# Interface requirements for a minibinder against a Cellulomonas alpha/beta hydrolase

The starting design is a 75-residue minibinder that finds no well-defined position on its target, an alpha/beta hydrolase from Cellulomonas. All structures and binding effects described here come from computation rather than experiment.

Target sequence: MGWGATLLPLSDFAQDWEWLAGCAVDPLPDAPPTPRPAVRAVDVLHLLRAAGLSGWTSPRIDDELDVLLRDDAATSAYAATTLTDVLLHPRSEPDAPLPERIDRDTPVVALGLTRPHPHAALRAAQALVPVWGPTVAMEHSGCRSLVVDGVVADLDAAVARWFHP

Starting binder sequence: MSSPSFELVVFLFFIFGGRPYFFEFRVIVDEDGNITIISVTPKNSPESLSEEELRRLVRRAAEELIREVRRYLED

The predicted pose of the binder on its target:
């Protein structure tokens, strides 16, 4: 399988703190941060676009949302801004069916990235910090996790600690 | 790598009940493209889920896995 990554708030790991600490490339804070309010799909996509990132949204998304990230030239070239396929994860409930589609007001609790450029993946995490607080970038190959809590001063070094293809 | 069958290790991530879950799947893909799931290993603790919730989560994860493996094979 190709490489992938997931971005989500650090606060979501409150019940899995020790497990996350074993996956993290840097020490975790002493306690999980306070959860932030849910963020709408449209706002997530605007934040990613404002950070200069591009990609394709997953199936089951409204055409309006799909066009927000589109830049076919950047995505095709696998540029350092390319997220590739971006799956917007709505809240999943045990007893409810998954929604057939995501609209602009659907709360998004995580982003799934299929073969993103690793620099773009961490820049996406950085872009979401203002709304999610500290944000985890979890790479799928080894479960290696990097917590992004603000501007990443040395993006190349952060990628090198986190991404081991 | 065009052998008759081969094994893949696939990692999938889900949010379920407001809590993140990470699964490791081991699958065999035969020469016809058929996918057989050999094992599913939760990488974080599932103690907060009932058996029914866990079965639903695993079923959803397996469906997503099959789509991802087929996409991989087409590329």
């Amino acid at each position: 399988m190709g490489w992938g990554a997931t971005l989500l708030p650090l606060s979501d790991f409150a019940q899995d703190w020790e497990w996350l600490a074993g996956c993290a490339v840097d020490p975790l804070p002493d306690a999980p941060p306070t959860p932030r309010p849910a963020v709408r799909a449209v706002d997530v996509l605007h934040l990613l676009r404002a950070a200069g990132l591009s990609g394709w949204t997953s199936p089951r998304i409204d055409d309006e949302l799909d066009v927000l990230l589109r830049d076919d030239a950047a995505t095709s070239a696998y540029a350092a801004t390319t997220l590739t396929d971006v799956l917007l994860h709505p809240r999943s409930e045990p007893d409810a069916p998954l929604p057939e589609r995501i609209d602009r007001d659907t709360p998004v609790v995580a982003l799934g990235l299929t073969r993103p450029h690793p620099h773009a993946a961490l820049r996406a995490a950085q872009a979401l910090v203002p709304v999610w607080g500290p944000t985890v970038a979890m790479e799928h190959s080894g479960c290696r996790s990097l917590v992004v809590d603000g501007v990443v001063a040395d993006l190349d070094a952060a990628v090198a600690r986190w991404f081991h293809p | 790598m065009s052998s008759p069958s081969f094994e893949l290790v696939v990692f999938l991530f889900f949010i379920f009940g407001g809590r993140p879950y990470f699964f490791e799947f081991r699958v065999i893909v035969d020469e016809d493209g058929n996918i057989t799931i050999i094992s599913v290993t939760p990488k974080n603790s599932p103690e907060s889920l009932s058996e029914e919730e866990l079965r639903r989560l695993v079923r959803r994860a397996a469906e997503e896995l099959i789509r991802e493996v087929r996409r991989y094979l087409e590329d």

Each mutant is built on the working design, meaning the best sequence so far, and is compared with it. Swaps always refer to binder residues.

## 1. F13M and G17L

The binder with F13M and G17L should bind the target far more avidly than the starting design. A defined complex emerges, with binder M13 on the first strand resting against target T6 and H89, and binder L17 in the following loop against target P94. Flexible methionine may fit where a rigid ring does not, while leucine supplies nonpolar surface that glycine lacks. Their contributions cannot be separated, and both swaps enter the working design.

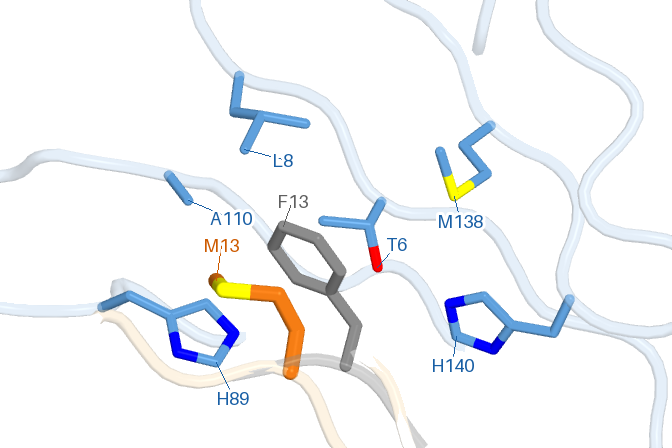
The F13M swap among target T6, H89 and their neighbours, with the old side chain gray, the new one orange and target residues blue. The close-ups each come from a single predicted structure, whose polar contacts are dashed; the description keeps to bonds found in a majority of the models.

## 2. K43G and R67M

Where K43G and R67M are made, predicted affinity falls sharply. Glycine at binder loop position 43 keeps the backbone hydrogen bond to target W19 but loses lysine's contact with target C143. On the binder's helix, M67 still touches target L98 and removes a positive charge close to target R60. That apparent relief suggests the cost lies in a barer, more flexible loop, although neither swap is tested alone. Both are discarded.

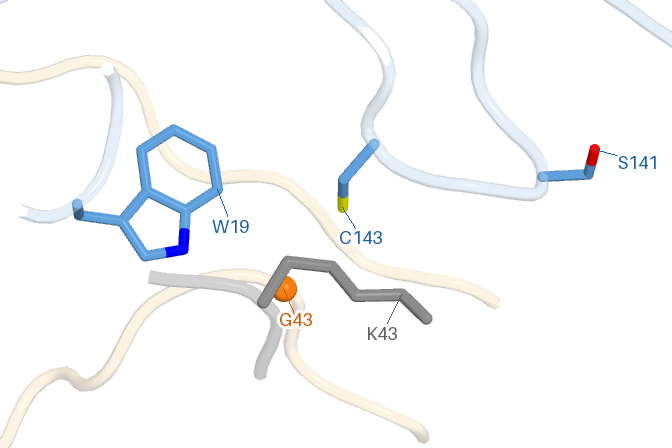
The K43G swap beside target W19, S141 and C143.

## 3. P20D and R60Q

The computed effect of P20D and R60Q on binding is a large reduction, and the binder can no longer be placed reliably. In the working design, second-strand P20 sits against target L8, D12 and F13, while helical R60 hydrogen-bonds to target S92 and leans on target L98. Aspartate would bring negative charge to a partly nonpolar patch that already holds an acid, and glutamine may lack arginine's reach.

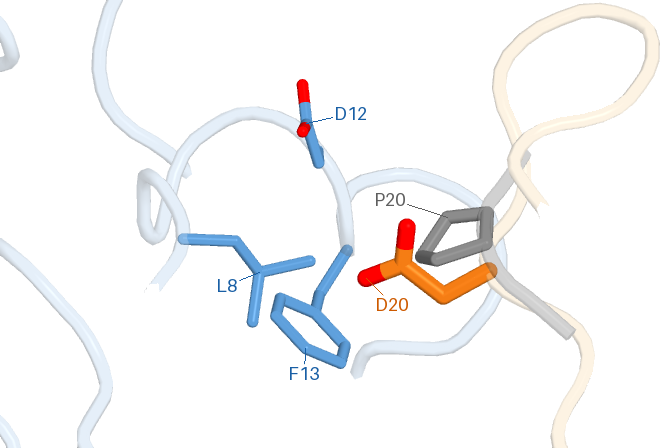
The P20D swap, overlaid on the working design's pose, with target L8, D12 and F13.

## 4. G18R and E24K

The G18R and E24K mutant is predicted to form a looser complex than the working design. Binder loop residue G18 only grazes target D12 and Q15, and arginine merely brushes D12 without forming a salt bridge. Second-strand position 24 makes no lasting contact with either charge. The damage may be indirect, since binder F22 loses contact with target W19, and binder E64 with target L98.

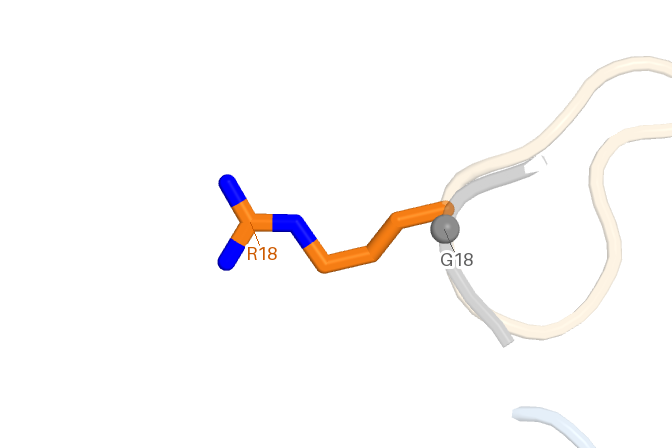
The G18R swap, with no target residue near enough to be drawn.

## 5. N44D and R60K

The sequence containing N44D and R60K is expected to bind much more loosely, and it has no settled pose. Binder loop residue N44 ordinarily hydrogen-bonds to target D16 and lies against target W19. Aspartate has a similar shape, but its side chain cannot donate that bond and probably repels D16. On the helix, lysine preserves the charge of binder R60 but not its broad hydrogen-bonding group.

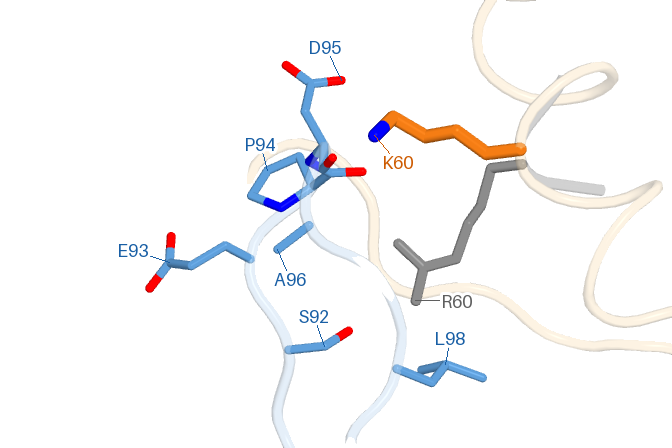
The R60K swap, overlaid on the working design's pose, with target S92 through A96 and L98.

## 6. F11V and R19E

With F11V and R19E, the binder should hold the target far less avidly, and no dependable complex emerges. On the working design's first strand, F11 covers target H140 and C143, which valine may be too short to reach. On its second strand, R19 touches target Q15 and forms a salt bridge with target D16. Glutamate would turn that attraction into repulsion, so either swap could explain the loss.

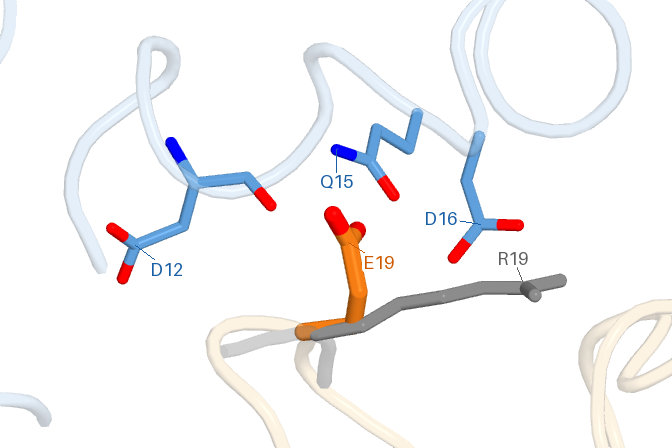
The R19E swap near target D12, Q15 and D16.

## 7. N44Q and R60K

Where N44Q and R60K are introduced, modelled affinity drops steeply and the binder's placement becomes uncertain. Glutamine retains the amide with which binder N44 engages target D16, but its extra carbon may push that group out of register. Since this mutant shares R60K with mutant 5, the comparison does not separate the loop's role from that of the helix's bond to target S92.

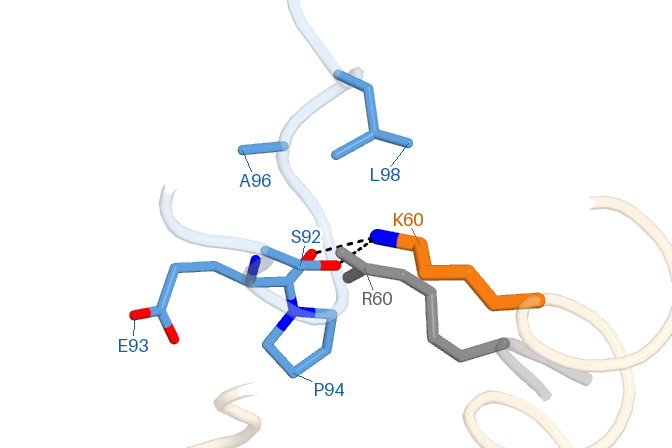
The R60K swap beside target S92, E93, P94, A96 and L98.

## 8. L17H and F22N

The predicted effect of L17H and F22N is a severe weakening, with no clear binding arrangement. Binder F22, on the second strand, normally nestles among target L8, F13, W19 and M138. A small, polar asparagine would leave this hydrophobic patch poorly covered. Histidine likewise puts a more polar side chain where binder L17 meets target P94.

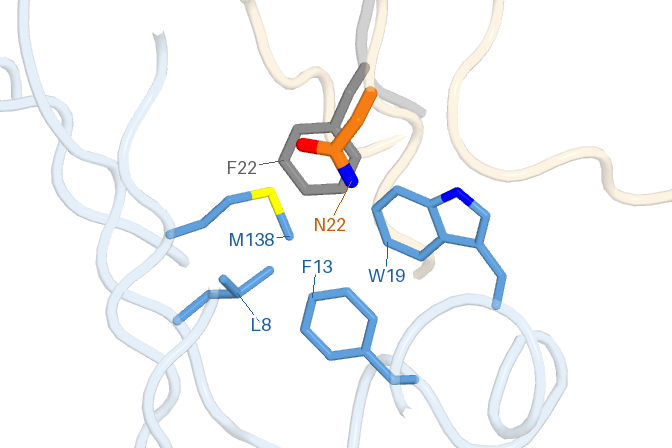
The F22N swap among target L8, F13, W19 and M138.

## 9. F11S and E24I

The complex with the F11S and E24I mutant should be much less tight than that of the working design, and its geometry is unresolved. Serine offers little of the surface that binder F11 lays on target H140 and C143. Binder E24 has no regular partner on the target, which makes the missing ring the likelier cause, although an indirect effect of isoleucine remains possible.

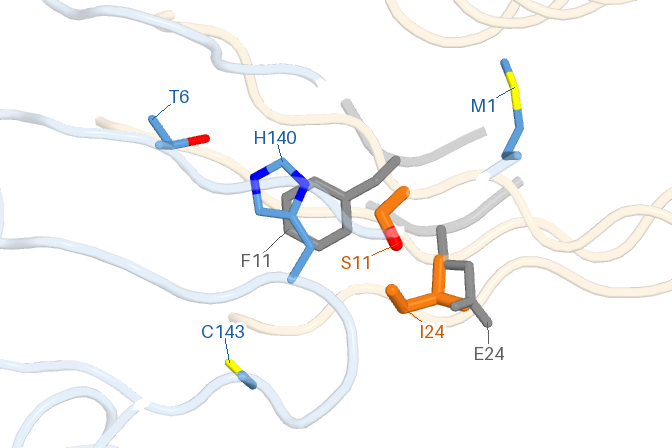
The F11S and E24I swaps with target M1, T6, H140 and C143.

## 10. M13F and L17K

The sequence carrying M13F and L17K is predicted to bind far more loosely. Like the starting design, it has phenylalanine at position 13, lacks leucine at 17 and adopts no definite pose. The ring may fit poorly against target T6 and H89, and lysine brings a charge that target P94 cannot complement. The two positions again change together, so neither can be singled out.

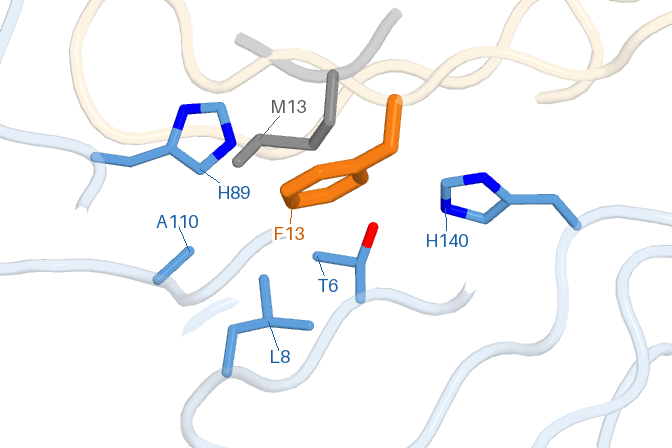
The M13F swap among target T6, L8, H89, A110 and H140.

## 11. F11M and F22Y

The binder bearing F11M and F22Y should bind much less avidly than the working design. Although both swaps are conservative, a reliable pose is lost. Tyrosine's hydroxyl may be hard to accommodate among target L8, F13, W19 and M138, and methionine lacks the flat face that phenylalanine offers target H140 and C143. General hydrophobicity appears insufficient at one or both positions.

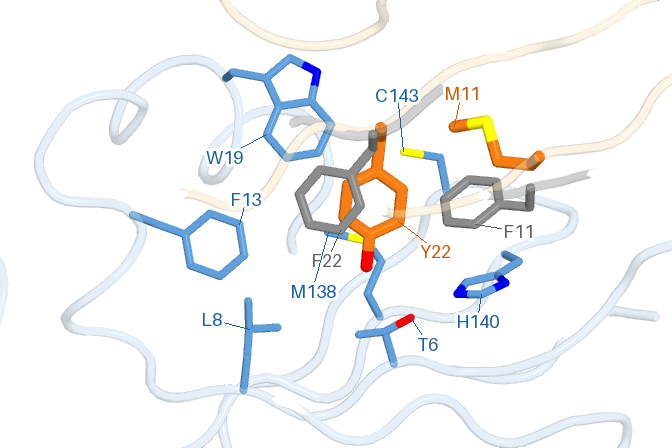
The F22Y and F11M swaps with target residues including L8, F13, W19, M138, H140 and C143.

## 12. L17K and E64Q

Where L17K and E64Q are made, computed affinity declines greatly. Binder K17 fails to maintain leucine's contact with target P94. On the binder's helix, Q64 gives up glutamate's contact with target L98 and only skims target L87 and H89. Both swaps loosen the hold on the same target loop, which plausibly accounts for the size of the loss.

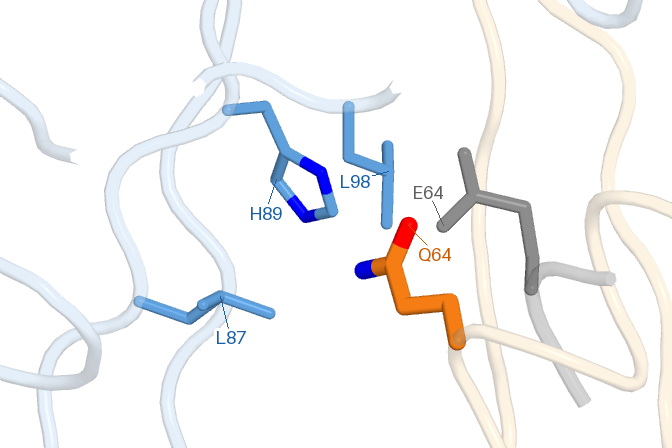
The E64Q swap near target L87, H89 and L98.

## 13. F11H and R60K

Judged against the working design, the expected effect of F11H and R60K is a reduction in binding. Binder H11 stays on target H140 but loses C143, while binder K60 hydrogen-bonds to the backbone of target A96 in place of arginine's contacts with S92 and L98. Binder V10 also reaches target M1. Because a pose survives R60K here, the N44 swaps probably contribute to the heavier losses in mutants 5 and 7.

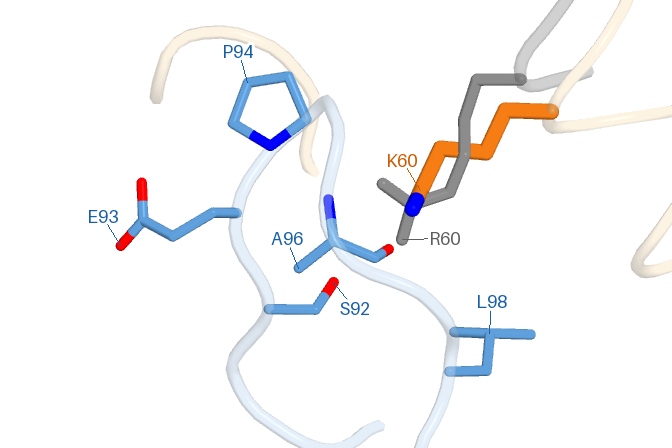
The R60K swap alongside target S92, E93, P94, A96 and L98.

## 14. F11N and R60W

The complex with the F11N and R60W mutant is modelled as less tight than that of the working design. Binder N11 hydrogen-bonds to the backbone of target H140 and S141, whereas binder W60 loses the bond to target S92 and only brushes that loop. The binder shifts, so that its M13 leaves target H89 for L8, F13 and M138, and its F22 withdraws from target L8 and F13. The new contacts seem to compensate only partly.

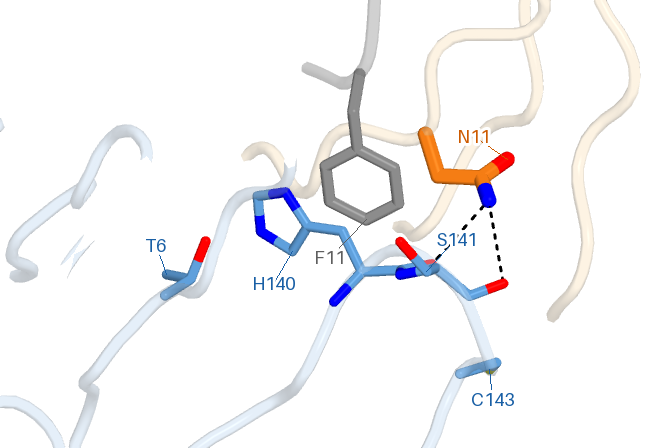
The F11N swap beside target T6, H140, S141 and C143.

## 15. F11H and K43E

The sequence containing F11H and K43E should bind far more weakly, and it has no well-supported pose. H11 is compatible with a defined complex in mutant 13, so suspicion falls on the loop, where binder K43 normally engages target W19 and C143. Glutamate, like glycine earlier, may fail to replace lysine's long aliphatic stem against C143.

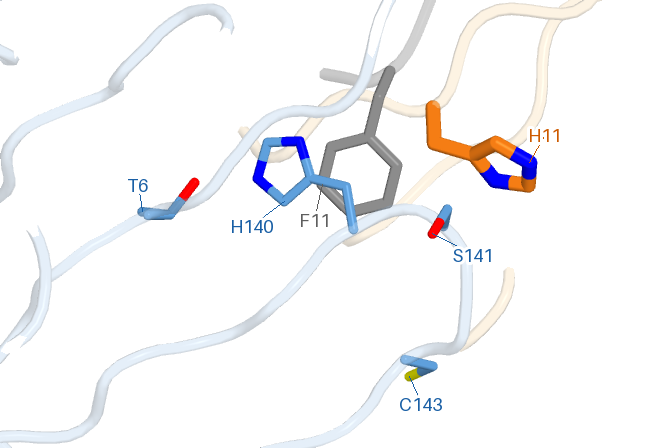
The F11H swap with target T6, H140, S141 and C143.

## 16. F11Y and R60M

The binder with F11Y and R60M is expected to bind far less avidly. Binder Y11 keeps target H140 but trades C143 for S141, and binder M60, lacking arginine's hydrogen-bond donors, disengages from the target. As the binder moves, its M13 loses target H89 and its F22 loses target L8 and F13. A new contact between binder I15 and target A110, and a salt bridge between binder D75 and target R115, evidently do not make up the difference.

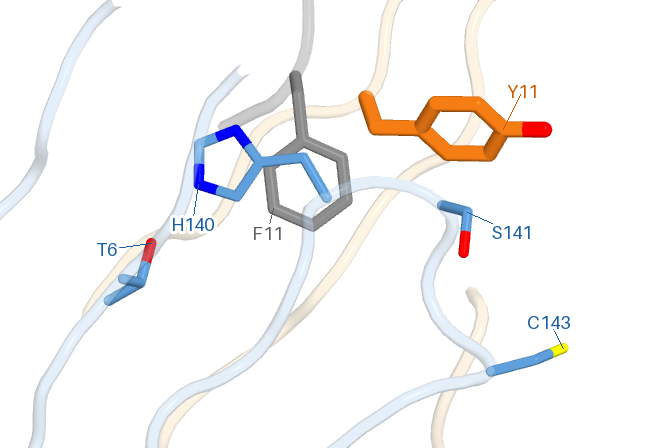
The F11Y swap next to target T6, H140, S141 and C143.

## 17. F14T and D75R

Where F14T and D75R are made, predicted affinity climbs substantially. At the binder's C-terminus, an aspartate with no stable partner becomes an arginine that forms a salt bridge with target D85. First-strand position 14 makes no persistent contact before or after.

Elsewhere, binder V10 meets target M1 and binder N44 settles against target D16. Binder R67 gains a hydrogen bond to the backbone of target L98 and no longer lies close to target R60. The new salt bridge is the most direct explanation, although F14T may help indirectly. Both swaps join the working design.

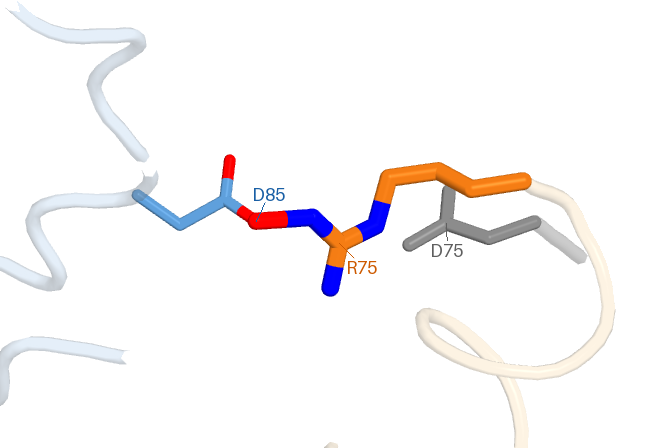
The D75R swap with target D85.

## 18. F11H and N44Q

Against the updated working design, the computed effect of F11H and N44Q is a large reduction in binding. Binder H11 gains a backbone hydrogen bond to target H140 but exchanges C143 for S141. Binder Q44 loses the bond to target D16 and only grazes target W19 and C143, consistent with a need for the shorter amide. The pose slides, bringing binder P46 onto target D16 and W19 while separating binder M13, I15 and R19 from target H89, V109 and Q15, respectively. Neither swap is kept.

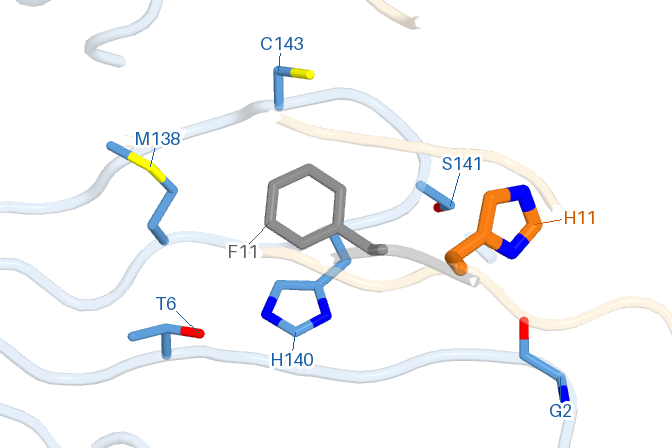
The F11H swap among target G2, T6, M138, H140, S141 and C143.

## The resulting design and the target's preferences

The best design overall is mutant 17, which carries F13M, F14T, G17L and D75R and is predicted to bind far more tightly than the starting design, through a well-defined interface.

Final binder sequence: MSSPSFELVVFLMTIFLGRPYFFEFRVIVDEDGNITIISVTPKNSPESLSEEELRRLVRRAAEELIREVRRYLER

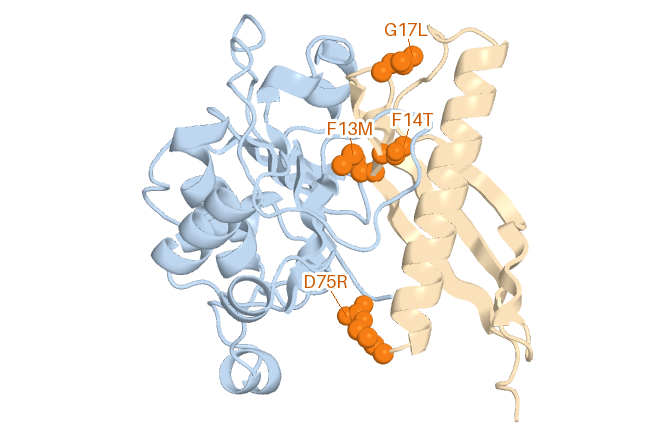
The final complex, with the target pale blue, the binder pale orange and side chains that differ from the start as orange spheres.

The predictions favor a closely fitted nonpolar face on the binder's strands and their connecting loop, although paired swaps make each individual preference an inference. This face places F11 on target H140 and C143, M13 on target T6 and H89, and L17 on target P94. Binder P20 and F22 cover the patch around target L8 and F13, with F22 extending to target W19 and M138.

Around this face, the predictions favor polar side chains of suitable length and charge. Binder R19, R56, R67 and R75 pair with target D16, D95, E100 and D85, respectively, though position 56 is never varied. Binder K43 offers a long stem to target C143, and binder N44 a short amide to target D16. In the final complex, binder R60 hydrogen-bonds to the backbone of target E93, P94 and A96, and joins binder E64 and R67 against target L98.

The same predictions argue against acidic residues at binder positions 19, 20, 43 and 44, polar or charged replacements for L17, and even conservative swaps at F11, F22, N44 or R60. They also disfavor new contacts gained by shifting the binder away from its established ones.